The target was ADP-ribosyl cyclase from Eubacteriales.

Target sequence: MKVGDYSKMASYFDTSSPVDSAVFWSGNKEGAAVYANSVGGTIMEQTPGGQVFDNWRGLQGMYPEWDMGITPQKPIWTALSSQYAEGASGNVTYAVKEGYANPKSVWKTVEFPILKDLQDDGIVTNITTHVIKE

Starting nanobody, numbered sequentially along its chain: QVQLQESGGGLVQPGGSLRLSCAASGFKSSPRRESWVRQAPGKGLEVVSDINNEDGKTYYADSVRGRFTISRDNAKNTLYLQMNSLKPEDTAVYYCAKSYSKYPFGLFRYRGPGTQVTVSS

Co-folded model of the target and the binder:
């Protein structure tokens, strides 16, 4: 399956979020979900499309064309992360595990650049960091 | 404020040609991808063509490959879609869209009002 096919599949997943609600995360998905719930926000994995995709990942071994380990062909996760960032508006939060540092993270390389561009256009109003202590 | 405006649509006979244009203004950062997206009556959105502004690589849907050509005039800040050998199946509203994402499929936050293309005998 070609990289374009994975990107097209990502576009069928609804990763939209209400204004002021989008939470991005690194290092601790479960802690980010707890934080998002506590503030009425969402992480990508809690969107309708993210939930469908997470459930589907349990079956990906039965559908080899969905193998996310094909490194030169971008996995659907990075495409979904890009889509999630592009759909964000208002105040957004980066929930990061204390001590996490990875310059090649999806946050640093994909999500934050998009959010910064949206902020320059006035779509995103503020990007806040929340540290997850675990 | 970001503005996108398509032009160049119209009624054309099968086998004919049209050239769509998209004028853009108001972006404070440089979009990574520029796309032509169409919606046929009663159908969803289809990415027809896309160009990556960082490396110049293009994408075409299988249904239009060899017939449509995407191009850009940087001096005029204008995106083009040359449509040749048009078929009734190409009848749709055509939108230009720009994105900060490097992926050609996704949310089309910045999209113009569209221009109607009708291919009919």
């Amino acid at each position: 399956m070609k990289v374009g096919d994975y990107s097209k599949m990502a576009s069928y997943f609804d990763t939209s979020s209400p204004v002021d609600s989008a939470v991005f995360w690194s290092g601790n998905k479960e802690g980010a979900a707890v934080y998002a719930n506590s503030v009425g926000g969402t992480i990508m994995e809690q969107t309708p499309g993210g939930q469908v995709f997470d459930n589907w990942r349990g079956l990906q071994g039965m559908y080899p064309e969905w193998d996310m380990g094909i490194t030169p062909q971008k996995p659907i996760w990075t495409a979904l992360s890009s889509q999630y960032a592009e759909g964000a508006s208002g105040n957004v939060t980066y929930a990061v595990k204390e001590g996490y540092a990875n310059p090649k993270s999806v946050w640093k390389t994909v999500e934050f650049p998009i959010l910064k561009d949206l902020q320059d256009d006035g779509i995103v109003t503020n990007i806040t960091t929340h540290v997850i202590k675990e | 404020q970001v503005q996108l405006q398509e032009s160049g649509g119209g009624l054309v006979q099968p086998g004919g040609s049209l050239r769509l244009s998209c004028a853009a203004s108001g972006f404070k950062s440089s979009p990574r991808r520029e796309s032509w997206v169409r919606q046929a009556p009663g159908k969803g959105l289809e990415v027809v063509s896309d160009i990556n502004n960082e490396d110049g690589k293009t994408y075409y849907a299988d249904s239009v490959r060899g017939r449509f050509t995407i191009s850009r005039d940087n001096a005029k800040n204008t995106l083009y879609l040359q449509m040749n050998s048009l078929k009734p199946e190409d009848t749709a509203v055509y939108y230009c869209a720009k994105s900060y994402s490097k992926y050609p499929f996704g949310l089309f936050r910045y999209r113009g009002p569209g221009t109607q293309v009708t291919v009919s005998s």

All structures and outcomes below are computed predictions, unverified by measurement.

## Mutant 1: Y100H and G106S

In the binder's CDR3 loop, Tyr100 lay against target Ile114, Asp117, Leu118 and Asp121, hydrogen-bonding to the last, while Gly106 grazed target Ser11 and Gln83. The main prediction for Y100H with G106S was a weaker interaction, so the starting design remained the running best. His100 kept the hydrogen bond but no longer packed against target Asp121, and Ser106 made no steady contact. The smaller ring may have covered this helix less well.

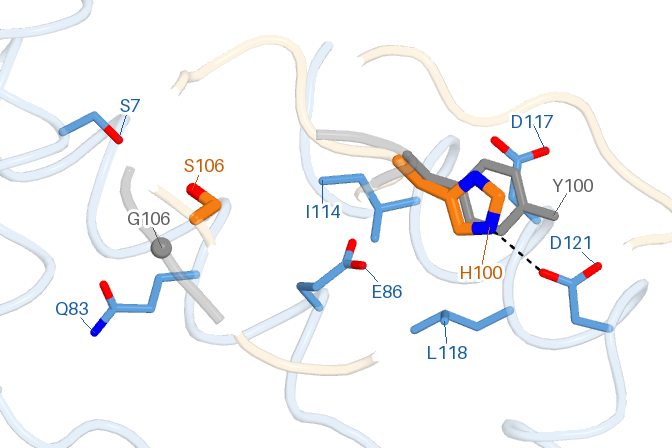
Y100H and G106S near target Gln83 and Asp121, with old side chains gray, new ones orange and target residues blue. Here and below, any dashes link polar atoms that lie close in one sampled model; the description keeps to bonds found in a majority of the models.

## Mutant 2: P104T and Y110F

In CDR3, Pro104 had no stable target contact, and Tyr110 touched target Leu118 and hydrogen-bonded to Asp121. With P104T and Y110F present, the binder's hold was predicted to tighten, and both were carried forward. Thr104 hydrogen-bonded to target Glu86, and Phe110 met target Leu118 and Ile123. Either the added polar contact or the better match of nonpolar surfaces could have helped.

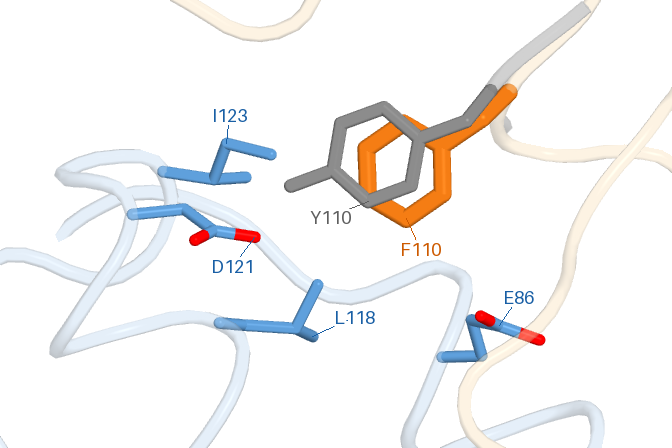
Y110F beside target Leu118, Asp121 and Ile123.

## Mutant 3: Y100M and S101I

Binder Tyr100 contacted target Asp117, Leu118 and Asp121, while its neighbor Ser101 hydrogen-bonded to target Ser82. The Y100M/S101I form was predicted to grip less tightly than the running best. The pose shifted, Met100 touched only target Glu86, and Ile101 made packing contacts without the hydrogen bond. Losing two hydroxyls and the ring probably outweighed that packing.

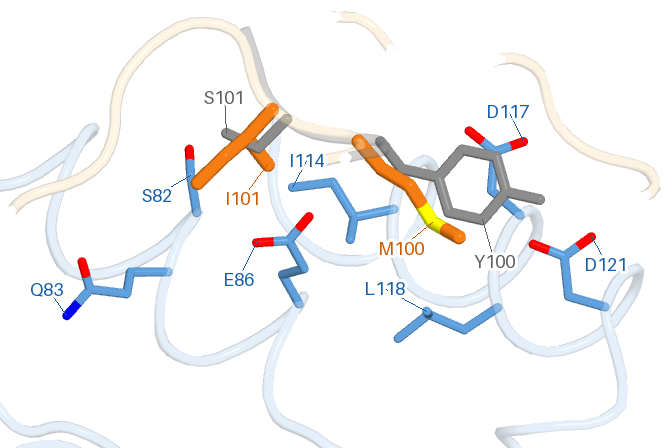
Y100M and S101I with target Ser82, Glu86 and Asp121.

## Mutant 4: F105I

Phe105 in CDR3 rested against target Ser7 and Lys8. Carrying F105I, the binder was expected to bind more readily and became the running best. Ile105 formed a backbone-to-backbone hydrogen bond with target Ser7, and binder Tyr59 in CDR2 gained one with target Lys8. The smaller side chain may have allowed a closer approach.

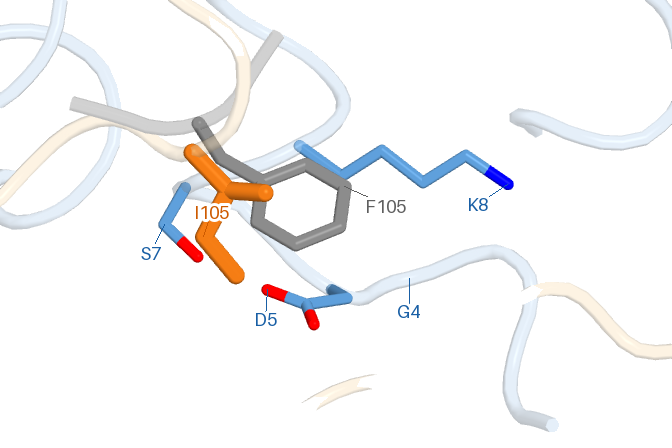
F105I beside target Ser7 and Lys8.

## Mutant 5: Y100H and T104S

Binder Tyr100 spanned target Ile114 to Asp121, while Thr104 touched target Ser11 and Gln83 and hydrogen-bonded to Ala79 and Ser82. Compared with the running best, Y100H with T104S was predicted to reduce affinity greatly. Both new residues kept the hydrogen bonds but lost packing, His100 against target Asp121 and Ser104 against target Ser11 and Gln83. Hydrogen bonding alone was apparently insufficient.

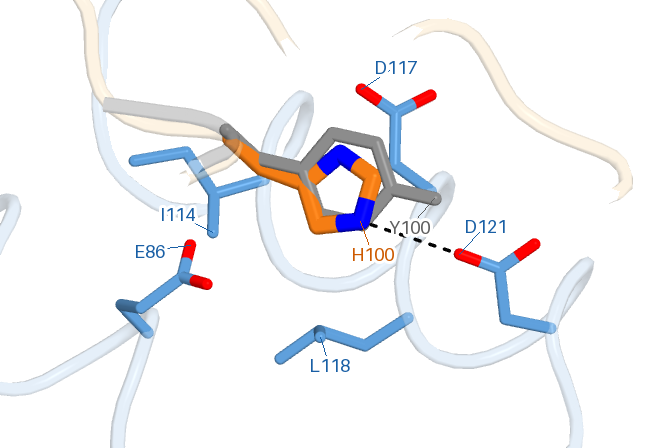
Y100H with target Ile114, Asp117, Leu118 and Asp121.

## Mutant 6: S101Q and R109Y

In CDR3, Ser101 hydrogen-bonded to target Ser82, and Arg109 to the backbone of target Glu86 and Ala88. The key prediction for S101Q with R109Y was a much weaker interaction. The binder could not be placed reliably, so no contacts were available to explain this.

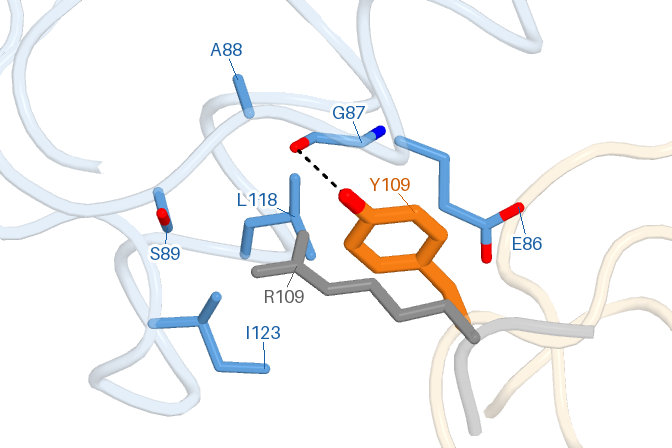
R109Y with target Glu86, Gly87 and Ala88.

## Mutant 7: S99Y and R109Y

Ser99 in CDR3 hydrogen-bonded to target Glu86, whose backbone binder Arg109 also engaged. With S99Y and R109Y in place, the modelled hold loosened. Tyr99 only brushed target Glu86, and Tyr109 lay against target Glu86 and Gly87 without hydrogen bonds. Packing probably substituted poorly for polar contacts at this helix end.

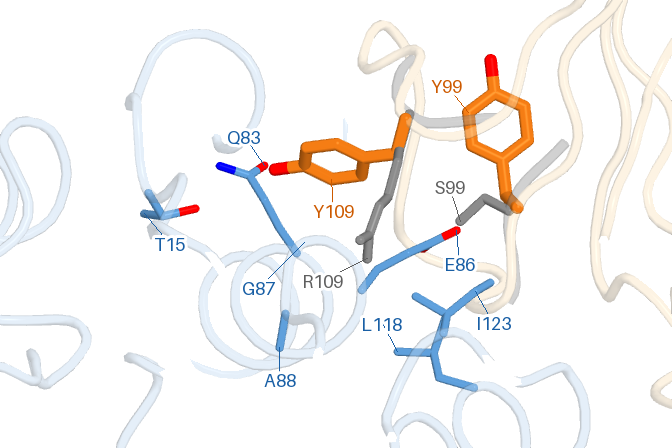
S99Y and R109Y near target Glu86, Gly87 and Ala88.

## Mutant 8: R32K and S99T

Arg32 in CDR1 formed a salt bridge with target Asp117, and binder Ser99 hydrogen-bonded to target Glu86. The R32K/S99T form was predicted to grip about as tightly as the running best and was not carried forward. Lys32 preserved the salt bridge, whereas Thr99 lost the hydrogen bond, suggesting that this bond was dispensable here.

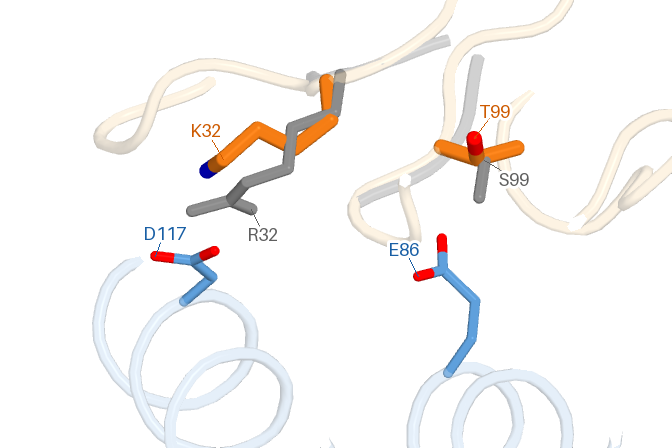
R32K and S99T with target Asp117 and Glu86.

## Mutant 9: S99G and Y100F

Binder Ser99 and Tyr100 hydrogen-bonded to target Glu86 and Asp121, respectively. Bearing S99G and Y100F, the binder was expected to bind far less readily. Both side-chain bonds disappeared, although Phe100 still met target Ile114, Asp117 and Leu118. The missing tyrosine hydroxyl, glycine's flexibility, or both may have been responsible.

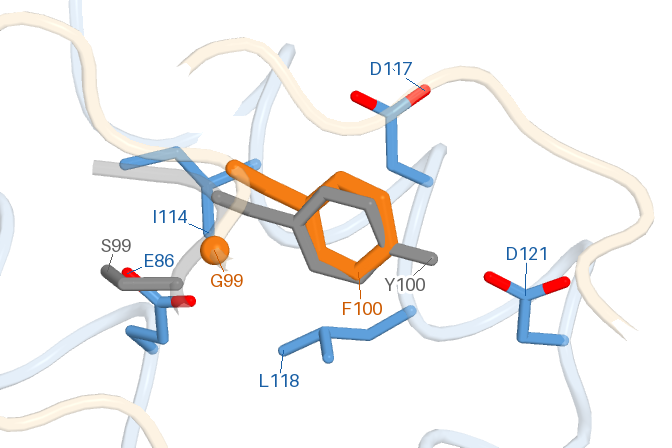
S99G and Y100F near target Glu86, Leu118 and Asp121.

## Mutant 10: R109H

Binder Arg109 bridged the backbone of target Glu86 and Ala88 and touched Gly87. Relative to the running best, R109H was predicted to reduce affinity sharply. In a shifted pose, His109 kept only the bond to target Glu86 and leaned on Leu118 and Ile123. Histidine probably lacked the reach and charge that suit arginine to the exposed carbonyls at a helix end.

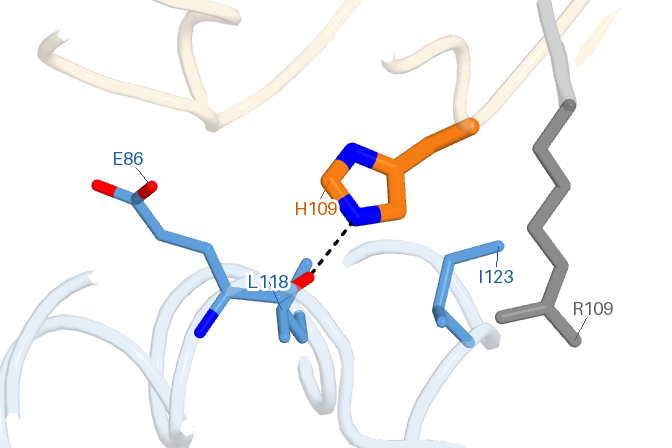
R109H near target Glu86, Leu118 and Ile123, with the old binder superimposed on the new pose.

## Mutant 11: K28T and F110Y

Lys28 in CDR1 contacted target Asp120 and Asp121, while binder Phe110 touched target Glu86, Leu118 and Ile123. The notable prediction for K28T with F110Y was a far weaker interaction. Thr28 kept the same partners and Tyr110 regained a hydrogen bond to target Asp121, so the contacts explained little. Removing a positive charge beside two aspartates may have contributed.

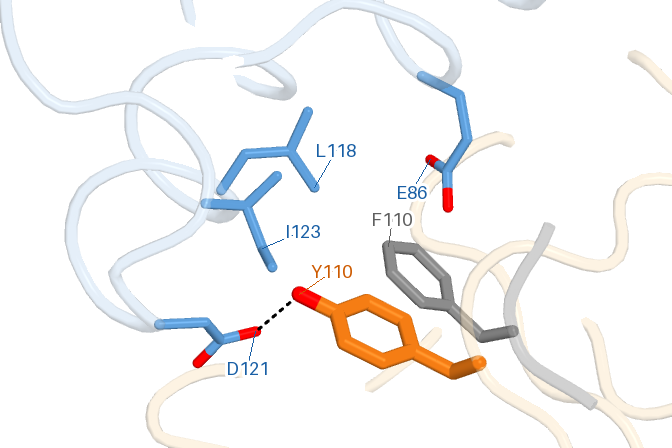
F110Y with target Glu86, Leu118, Asp121 and Ile123.

## Mutant 12: F27W and Y100W

Phe27 in CDR1 scarcely reached target Asp121, to which binder Tyr100 hydrogen-bonded. Once F27W and Y100W were present, the computed hold loosened. Trp27 packed against target Asp121, but Trp100 lost contact with it, and binder Arg32 lost its salt bridge. The bulkier rings may have disturbed the polar contacts along this helix.

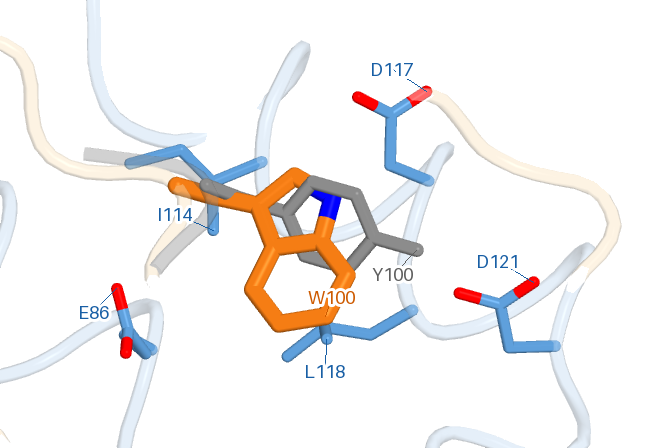
Y100W beside target Glu86, Asp117 and Asp121.

## Mutant 13: Y103L

Tyr103 in CDR3 sat against target Thr78, Ala79, Ser82 and Val110. The Y103L form was predicted to grip less tightly. Leu103 kept these partners and added a backbone hydrogen bond to target Ser7, leaving the decline unexplained by contacts. A broad ring may simply have fitted better.

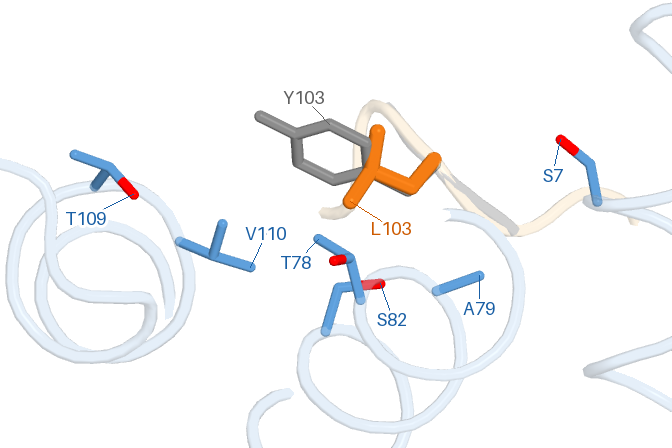
Y103L among target Thr78, Ala79, Ser82 and Val110.

## Mutant 14: G26N and S29W

In CDR1, Gly26 skimmed target Asp121, and Ser29 hydrogen-bonded to target Asp117. Given G26N and S29W, the binder was expected to bind much less readily. Asn26 had no lasting contact, Trp29 traded the hydrogen bond for packing against target Asp121, and binder Tyr59 lost target Lys8. Tryptophan was plausibly too large and nonpolar for this acidic patch.

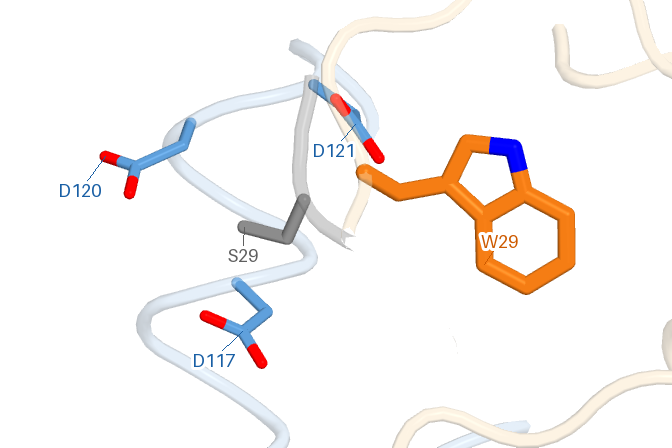
S29W near target Asp117, Asp120 and Asp121.

## Mutant 15: T104F and I105H

Binder Thr104 contacted target Ser11, Ala79, Ser82 and Gln83, while Ile105 engaged target Ser7. Against the running best, T104F with I105H was predicted to enhance affinity, and both were kept. Phe104 packed against target Lys8, while His105 met target Ser82, Gln83 and Glu86, hydrogen-bonding to the last. Binder Gly106 gained a backbone hydrogen bond to target Gln83. The two edited positions roughly exchanged surfaces, suggesting a joint rearrangement of the loop.

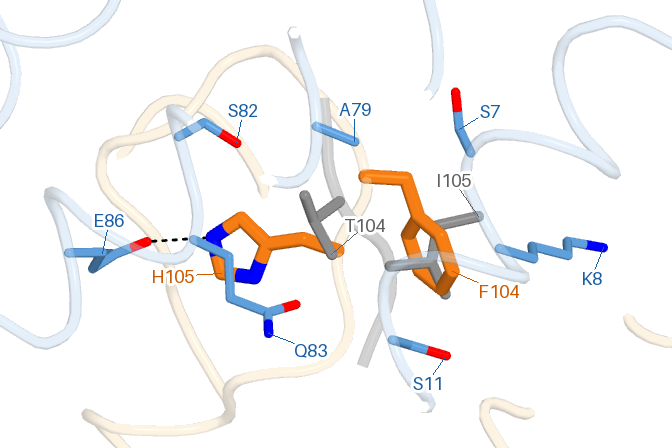
T104F and I105H with target Lys8, Ser82, Gln83 and Glu86.

## Final design

Mutant 15 was the best overall, with predicted binding far better than the start's. Its net edits were P104F, F105H and Y110F.

Final sequence: QVQLQESGGGLVQPGGSLRLSCAASGFKSSPRRESWVRQAPGKGLEVVSDINNEDGKTYYADSVRGRFTISRDNAKNTLYLQMNSLKPEDTAVYYCAKSYSKYFHGLFRFRGPGTQVTVSS

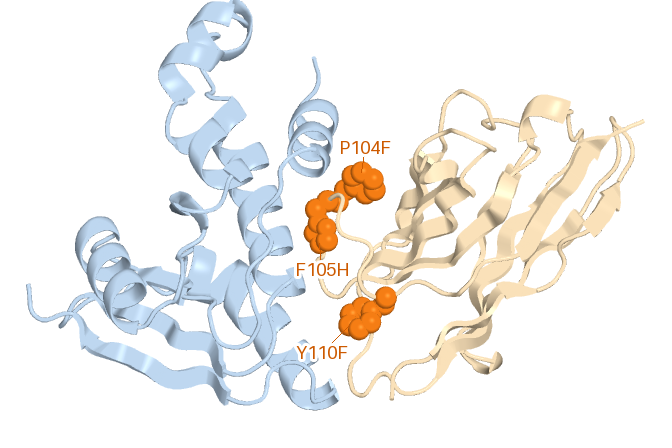
The whole final complex, with the target pale blue, the binder pale orange and side chains that differ from the start as orange spheres.

## What the predictions favored

Along the target's acidic helix from Asp117 to Asp121, the predictions favored binder Tyr100, which combined ring packing with a hydrogen bond. Every mutant replacing it fared worse, although each carried a second edit. Nearby, they favored a small polar residue at binder position 29, lysine at 28 and either arginine or lysine at 32, also on the evidence of paired edits.

Elsewhere, they favored binder Arg109 for the target backbone at Glu86 and Ala88, and tyrosine over leucine at 103, both supported by single edits. Binder Phe110 appeared to suit target Leu118 and Ile123. Positions 104 and 105 were adaptable, faring best as a phenylalanine against target Lys8 paired with a histidine bonding to target Glu86.

The predictions argued against replacing binder Tyr100 or Arg109, and against bulky side chains in place of the serines at 29, 99 and 101.